# Sequence changes in an antibody Fv modelled against a Gemmobacter DUF6455 protein

The target was a DUF6455 domain-containing protein from Gemmobacter.

Target sequence: MLANPRTQAHIQLMTRMARVVGADLDHLGDAEWSVALERCCACANPGSCEDWLDDNSDGAPQPPRFCPNRKLMTAAAG

Starting Fv, numbered sequentially along each chain: VH: EVKLVESGGGLVAPGGSLKLSCAASGFTFSDYAMSWVRQTPEKRLEWVAYISPFDSEEYYPDTVKGRFTISRDNAKNTLYLQMSSLKSEDTAIYYCIRVARKSSYWGQGTTLTVSS VL: DVLMTQTPLSLPVSLGDQASISCRSSQTLYYNPYFIGLEWYLQKPGQSPKLLIYRVSNRASGVPDRFSGSGSGTDFTLKISRVEAEDLGVYYCFQSLHYPATFGGGTKLEIK

Structure prediction before any mutation:
Amino acid sequence: MLANPRTQAHIQLMTRMARVVGADLDHLGDAEWSVALERCCACANPGSCEDWLDDNSDGAPQPPRFCPNRKLMTAAAG
Amino acid sequence: EVKLVESGGGLVAPGGSLKLSCAASGFTFSDYAMSWVRQTPEKRLEWVAYISPFDSEEYYPDTVKGRFTISRDNAKNTLYLQMSSLKSEDTAIYYCIRVARKSSYWGQGTTLTVSS
Amino acid sequence: DVLMTQTPLSLPVSLGDQASISCRSSQTLYYNPYFIGLEWYLQKPGQSPKLLIYRVSNRASGVPDRFSGSGSGTDFTLKISRVEAEDLGVYYCFQSLHYPATFGGGTKLEIK
């Protein structure tokens, strides 16, 4: 995986979201991971994502509705 | 099966240009970031270019920035490397790479020789 | 740029020996549990490099369990518990955390 500042920031948001909703992303295959990361990188709401994560640091049952990985995170929480 | 086949290498004079291609098959090309890595005659490996799955972001080391351009055509499942202002230190085998978190698939390589 | 220093440069072994290859980075390679930027590759004679180990210690698909990776921070080790003929070639460590991504200089595993 190639290091660059934008990819690292989005990996951080994605991993924070997984922790908040109880999803285990380590079980994702490479295709699912690549698609999830690209969705996060293309997301129009990174500031709203950070705000939501700060507000829900103790946990939440699912990601916010604007999260492009909402279904993926919900499936990975089971 | 994942398959990556590079082509377009050859002999070029210093200052010249050349475009490499990499034909991809056996996976959904648009899902993956792609990269080029070169291996010098001294067997050193050097990263030279990276492109995101939807070609929205491209990255290069300073050694090639401004001279090399990575691009992709997701409809044709093809990765490209346009090289210009070539120098003798660009002589290498160039590998096309499918980048992923748990895997890294390399083609067989295509050889560029930059010589007077 | 992050310097990746491999030792030894050449490692002569007998078949069945344990082999150990060191890689030291000039900066830490840890970012978070999903992104630890240290990989190991093997290039067999006449072939392109192939991934052996990702994220320090995880074997890539199809890699035998005689290969193990370990380390943290800036010091990393690849071990082969019992060397087989198919293990011969050049081993490279690779960091992908710091821009630009960089490789070690290689360690040639060869028969005595």

All structures and all effects of the changes were inferred from computational predictions, and none was measured.

## Heavy P53I + heavy K102R

Heavy Pro53 rested against target Glu38, while heavy Lys102 hydrogen-bonded to the target backbone at Asp26 and Leu28 and, through its own backbone, to target Asp30. Next to the starting design, this candidate was predicted to bind worse and was dropped. It could not be placed reliably on the target, and neither change could be singled out.

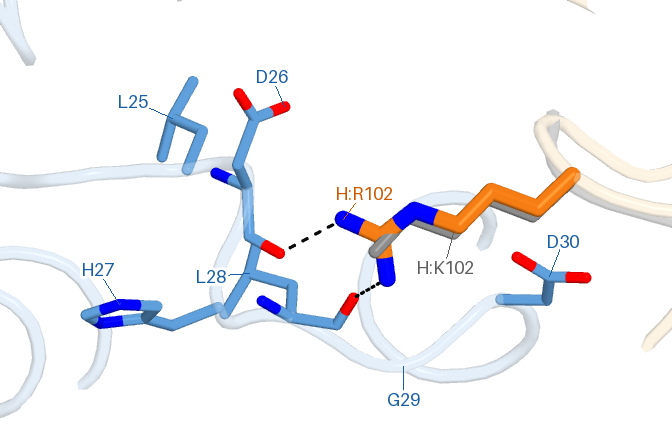
Heavy K102R, with the old side chain in gray, the new one in orange and target residues Leu25 to Asp30 in blue. Only one of the repeated predictions is pictured each time, with dashes for its possible hydrogen bonds; the text counts only contacts that most of the models share.

## Heavy Y59R + light Y34D

Heavy Tyr59 hydrogen-bonded to target Asn4, and light Tyr34 lay against target Thr15, Leu25, Asp26 and Trp33. The pair was predicted to compromise affinity and was not kept. No dependable pose emerged, but removing two rings and placing a carboxylate near target Asp26 were plausible costs.

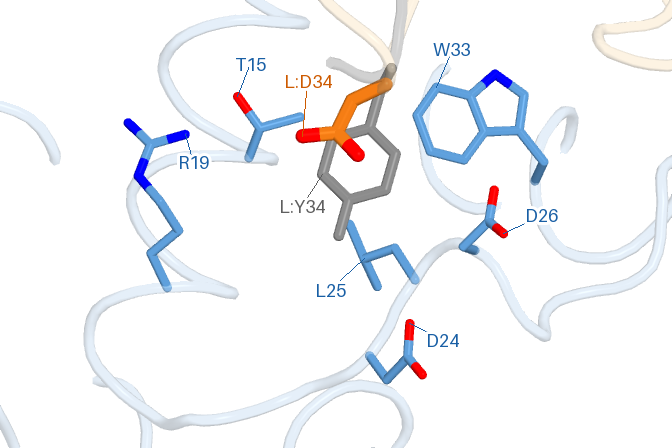
Light Y34D with target Thr15, Leu25, Asp26 and Trp33.

## Heavy A33Y + light N32V

Heavy Ala33 had no steady target contact, and light Asn32 hydrogen-bonded to target Gln12. The prediction indicated an affinity gain, and both changes were carried forward. Heavy Tyr33 reached target Leu2, Ser34 and Leu37, whereas light Val32 only grazed target Gln12. The ring probably filled space that alanine had left empty, although this candidate did not separate the two contributions.

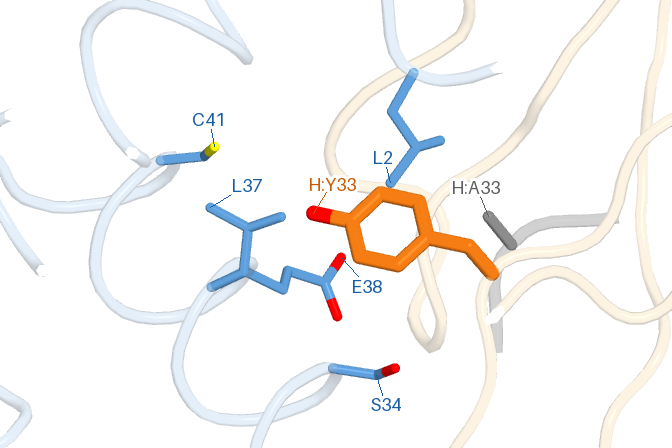
Heavy A33Y with target Leu2, Ser34, Leu37 and Glu38.

## Heavy A100T + light Y34Q

Heavy Ala100 sat against target Asp30, and light Tyr34 covered target Thr15, Leu25 and Asp26. Compared with the best design so far, the candidate was expected to bind far worse and was discarded. Its placement was uncertain. A branched threonine may have crowded the interface, or glutamine may have replaced the ring poorly.

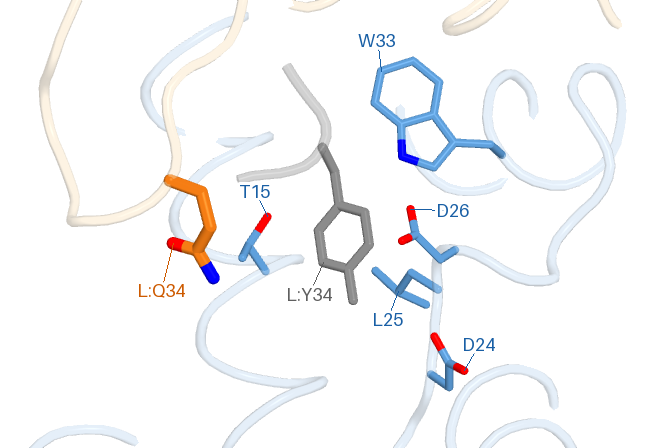
Light Y34Q, laid onto the earlier design's pose, with target Thr15, Leu25 and Asp26.

## Heavy Y32S

Heavy Tyr32, in CDR-H1, packed against target Asp30 and Ala31. Serine was predicted to compromise affinity severely, so tyrosine stayed. The model found no convincing arrangement of the complex, perhaps because serine was too short to cover this helical patch.

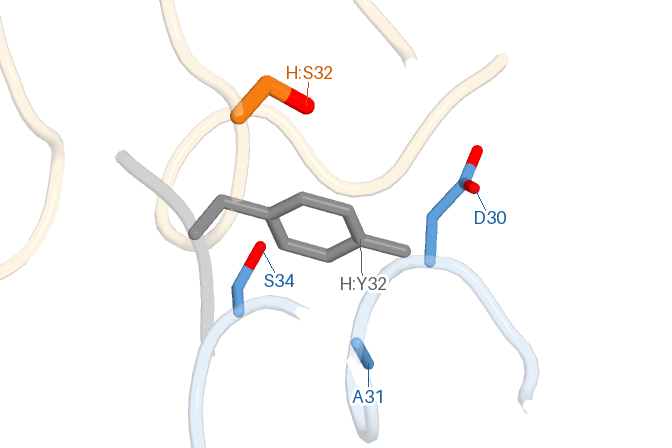
Heavy Y32S with target Asp30, Ala31 and Ser34.

## Heavy K102P

Heavy Lys102, in CDR-H3, hydrogen-bonded at this stage to the backbone of target Asp26 and, through its own backbone, to target Asp30. The calculation signalled a large affinity loss, and the change was rejected. No reliable pose was obtained. Proline lacks both lysine's amino group and a backbone NH, so it probably could form neither bond.

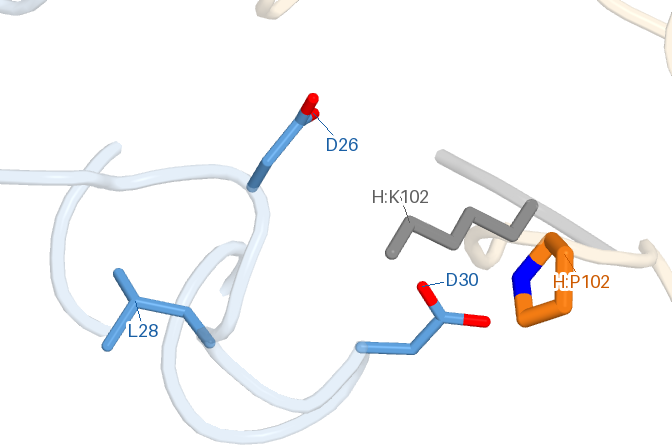
Heavy K102P, laid onto the earlier design's pose, with target Asp26, Leu28 and Asp30.

## Heavy P53K

Heavy Pro53, in CDR-H2, touched target Glu38. Next to the best design so far, the lysine variant was predicted to bind far worse and was set aside. It had no well-defined pose, despite offering a charge complementary to the glutamate. Proline may have held the loop in shape, which would also fit the earlier candidate containing isoleucine there.

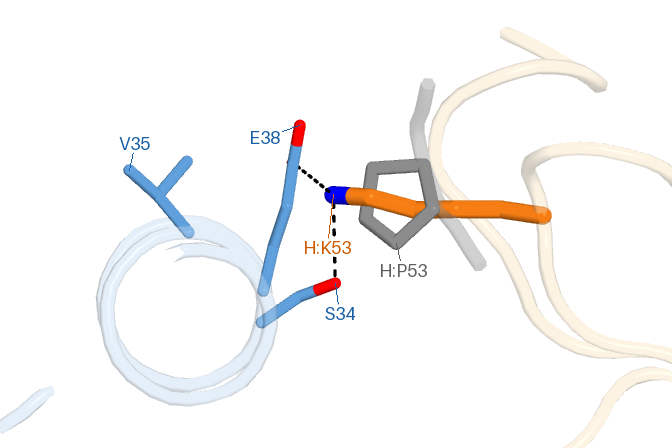
Heavy P53K with target Ser34, Val35 and Glu38.

## Light Y31L

Light Tyr31, in CDR-L1, had contacted target Gln8 at the start but had no steady partner in the best design so far. Leucine was predicted to boost affinity and was carried forward. It settled against target Gln8, Ile11 and Gln12, suggesting that a smaller aliphatic side chain fitted this helix face better. Heavy Tyr50 also gained a hydrogen bond to the backbone of target Leu2.

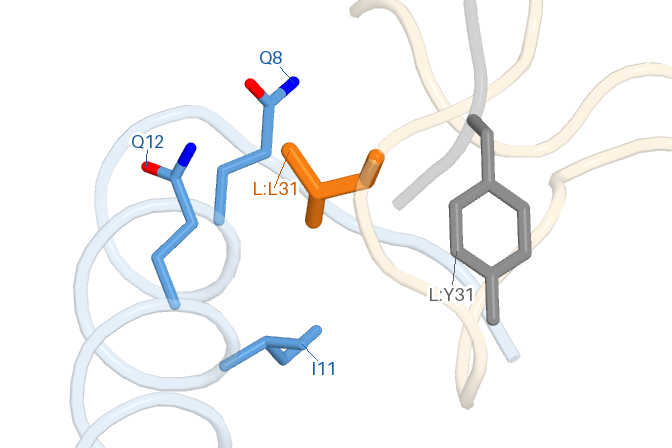
Light Y31L, with the old binder laid onto the new pose, beside target Gln8, Ile11 and Gln12.

## Heavy Y33F

Heavy Tyr33 now lay against target Met1, Ser34 and Leu37 and hydrogen-bonded to target Glu38. The prediction pointed to an affinity loss, and tyrosine was retained. Phenylalanine touched target Leu2 and Leu37 but made no hydrogen bond. The hydroxyl therefore appeared to matter, probably by anchoring the ring to the glutamate.

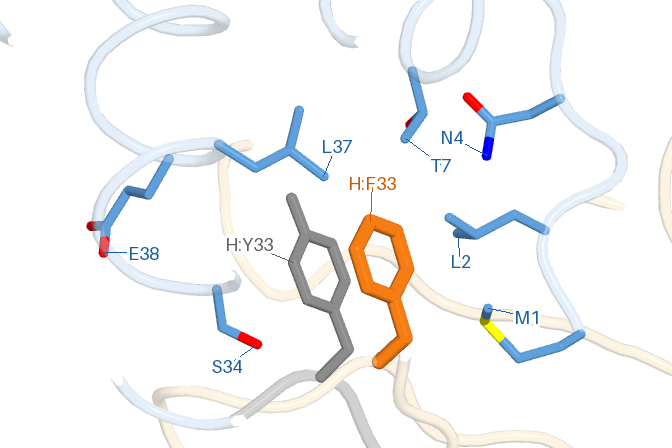
Heavy Y33F with target Met1, Leu2, Ser34, Leu37 and Glu38.

## Heavy Y32S + heavy S56N

Heavy Tyr32 covered target Asp30 and Ala31, and heavy Ser56 hydrogen-bonded to target Glu38. The candidate was modelled as binding worse than the best design so far and was dropped. Neither new residue held a steady contact, and heavy Tyr33 lost its packing with target Ser34 and Leu37. A new salt bridge between heavy Asp55 and target Arg6 apparently did not compensate.

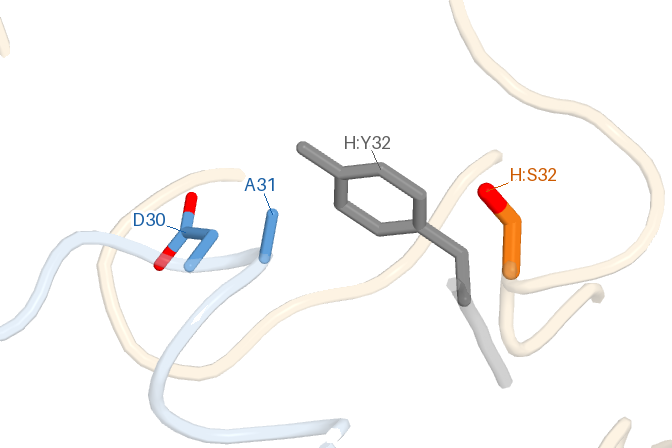
Heavy Y32S with target Asp30 and Ala31.

## Heavy Y50K

Heavy Tyr50, in CDR-H2, packed against target Leu2 and hydrogen-bonded to its backbone. The change sharply reduced predicted affinity and was rejected. Lysine only brushed target Met1 to Asn4, and heavy Tyr33 shifted from target Met1, Ser34 and Leu37 to Leu2. A flexible, charged chain probably could not cradle the hydrophobic N-terminal residues as the ring had.

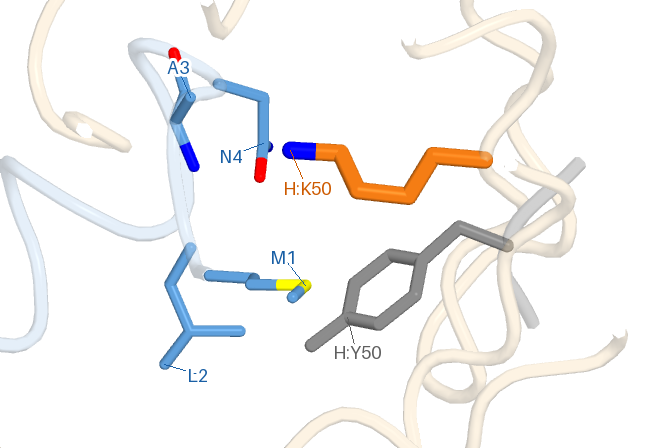
Heavy Y50K with target Met1, Leu2, Ala3 and Asn4.

## Heavy Y59N

Heavy Tyr59, in CDR-H2, both touched and hydrogen-bonded to target Asn4. The calculation flagged a loss of affinity, so tyrosine remained. Asparagine kept both interactions, and local contacts did not explain the result. The cost may have been indirect, since the losses elsewhere included the salt bridge from heavy Glu57 to target Arg6.

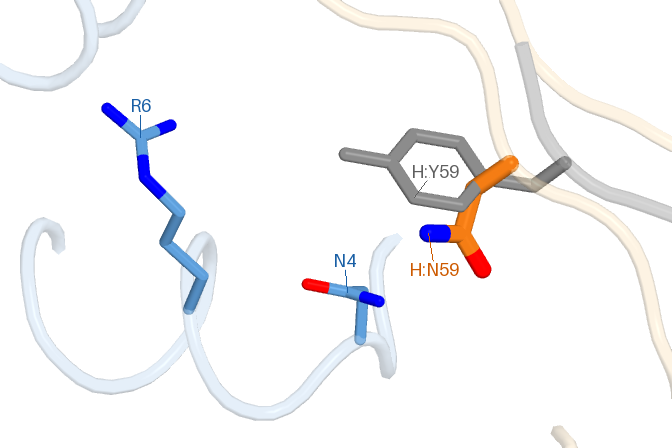
Heavy Y59N with target Asn4 and Arg6.

## Heavy E57Q

Heavy Glu57, in CDR-H2, lay against target Arg6 and formed a salt bridge with it. The candidate was predicted to bind about as well as the best design so far and was not adopted. Glutamine made only marginal contact with the arginine. The salt bridge thus seemed to contribute little, and its loss alone was unlikely to explain the heavy Y59N result.

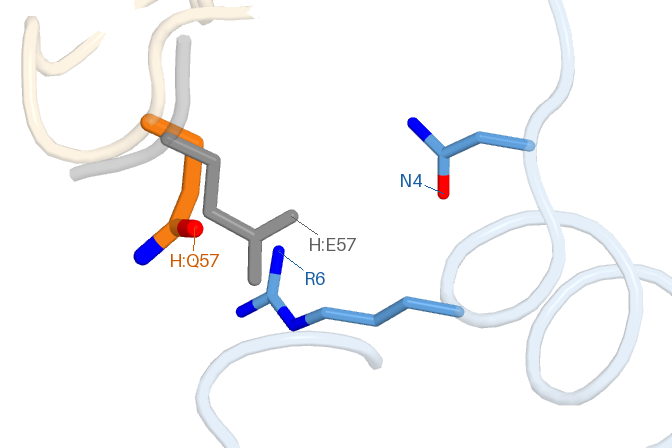
Heavy E57Q with target Asn4 and Arg6.

## Heavy K102E + light V32N

Heavy Lys102 hydrogen-bonded to target Asp26, Leu28 and Asp30. Light Val32, here returned to the starting asparagine, rested on target Gln12 and Thr15. The pair was predicted to weaken affinity greatly and was discarded. Heavy Glu102 kept only its backbone bond to target Asp30 and brought a like charge close to it, while light Asn32 hydrogen-bonded to target Thr15. Repulsion and the lost lysine bonds were likely causes, though the reversion may have contributed.

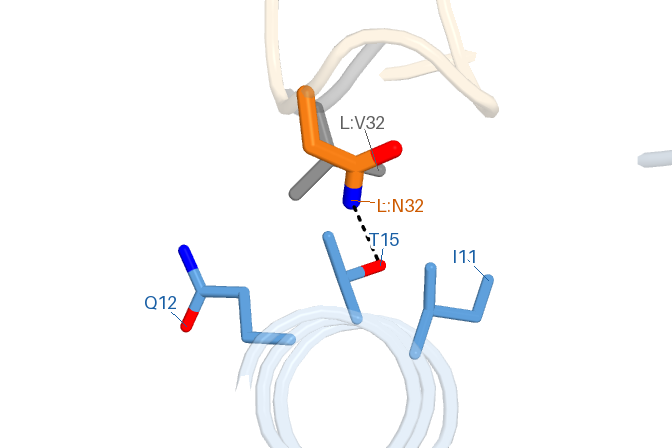
Light V32N with target Ile11, Gln12 and Thr15.

## Heavy K102R

Heavy Lys102, with the same bonds to target Asp26, Leu28 and Asp30, was next changed to arginine alone. The prediction indicated a large affinity loss, and lysine was kept. Arginine retained only the bond to the backbone of target Asp26. Positive charge seemed insufficient: the site probably suited lysine's compact amino group better than a broad guanidinium.

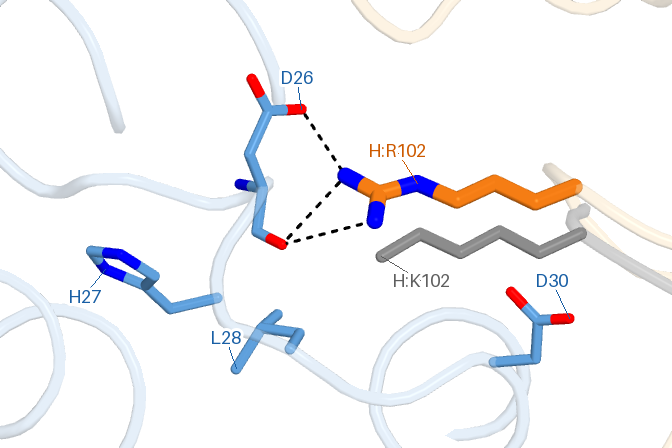
Heavy K102R with target Asp26, His27, Leu28 and Asp30.

## Heavy S103L + light P33A

Heavy Ser103, in CDR-H3, hydrogen-bonded to target Asp30 through both backbone and side chain, whereas light Pro33 had no steady contact. Relative to the best design so far, the candidate was expected to bind far worse and was dropped. Its pose was unresolved. Leucine removed a hydroxyl suited to the aspartate, and alanine may have loosened CDR-L1, but the effects were not separable.

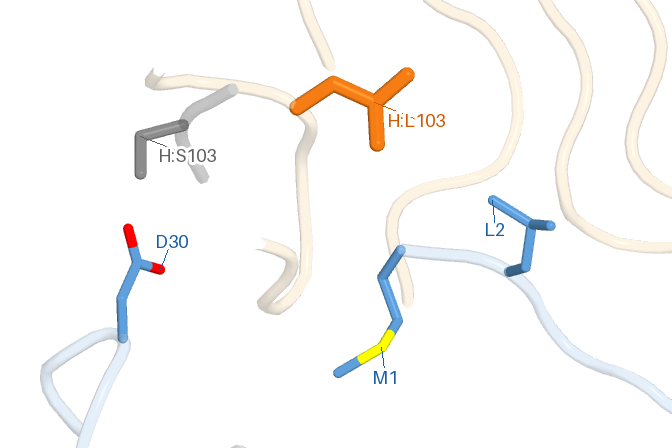
Heavy S103L, laid onto the earlier design's pose, with target Met1, Leu2 and Asp30.

## Light S96Y

Light Ser96, in CDR-L3, hydrogen-bonded to the target backbone at Met1 and Ala3 and touched target Leu2. The change was predicted to compromise affinity severely and was rejected. Tyrosine kept the backbone bond to target Ala3 and added one to target Gln8, but merely packed against target Met1. Heavy Trp47 and Tyr50 lost interactions with target Leu2, suggesting that the bulky ring displaced the target's N-terminus.

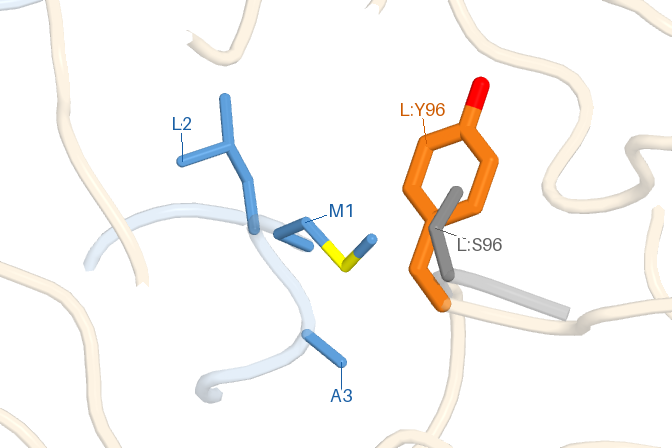
Light S96Y with target Met1, Leu2 and Ala3.

## Heavy A33Y + light Y31L + light N32V

The best design overall combined these three changes. It was predicted to bind far better than the starting Fv, with moderate confidence in the modelled interface.

Final sequence: VH: EVKLVESGGGLVAPGGSLKLSCAASGFTFSDYYMSWVRQTPEKRLEWVAYISPFDSEEYYPDTVKGRFTISRDNAKNTLYLQMSSLKSEDTAIYYCIRVARKSSYWGQGTTLTVSS VL: DVLMTQTPLSLPVSLGDQASISCRSSQTLYLVPYFIGLEWYLQKPGQSPKLLIYRVSNRASGVPDRFSGSGSGTDFTLKISRVEAEDLGVYYCFQSLHYPATFGGGTKLEIK

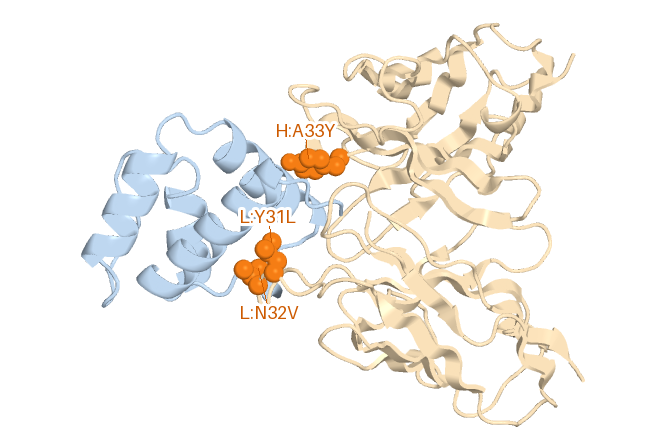
The final complex, with the target in pale blue, the binder in pale orange and the side chains that differ from the start as orange spheres.

## What the predictions favored

The predictions favored a binder that enclosed the target's N-terminal Met1 to Asn4, with tyrosines at heavy 50 and 59 and a small serine at light 96. On the neighboring helices, they favored tyrosine at heavy 33, with its ring against target Leu37 and its hydroxyl at target Glu38, and an aliphatic leucine at light 31 against target Ile11. Valine at light 32 and tyrosine at light 34 added packing, but neither was tested alone.

Along the acidic stretch from target Asp26 to Asp30, the preferred residues were lysine specifically at heavy 102 and tyrosine at heavy 32. Small residues at heavy 100 and 103, the latter with a hydroxyl, also appeared suitable, on the weaker evidence of paired changes.

The predictions disfavored shrinking the contacting tyrosines at heavy 32 and 59, putting lysine in place of heavy Tyr50 or Pro53, adding bulk at light 96, and replacing heavy Lys102, even with arginine. Neutralizing heavy Glu57 made little difference, so close fit and well-placed hydrogen bonds appeared to count for more than complementary charge alone.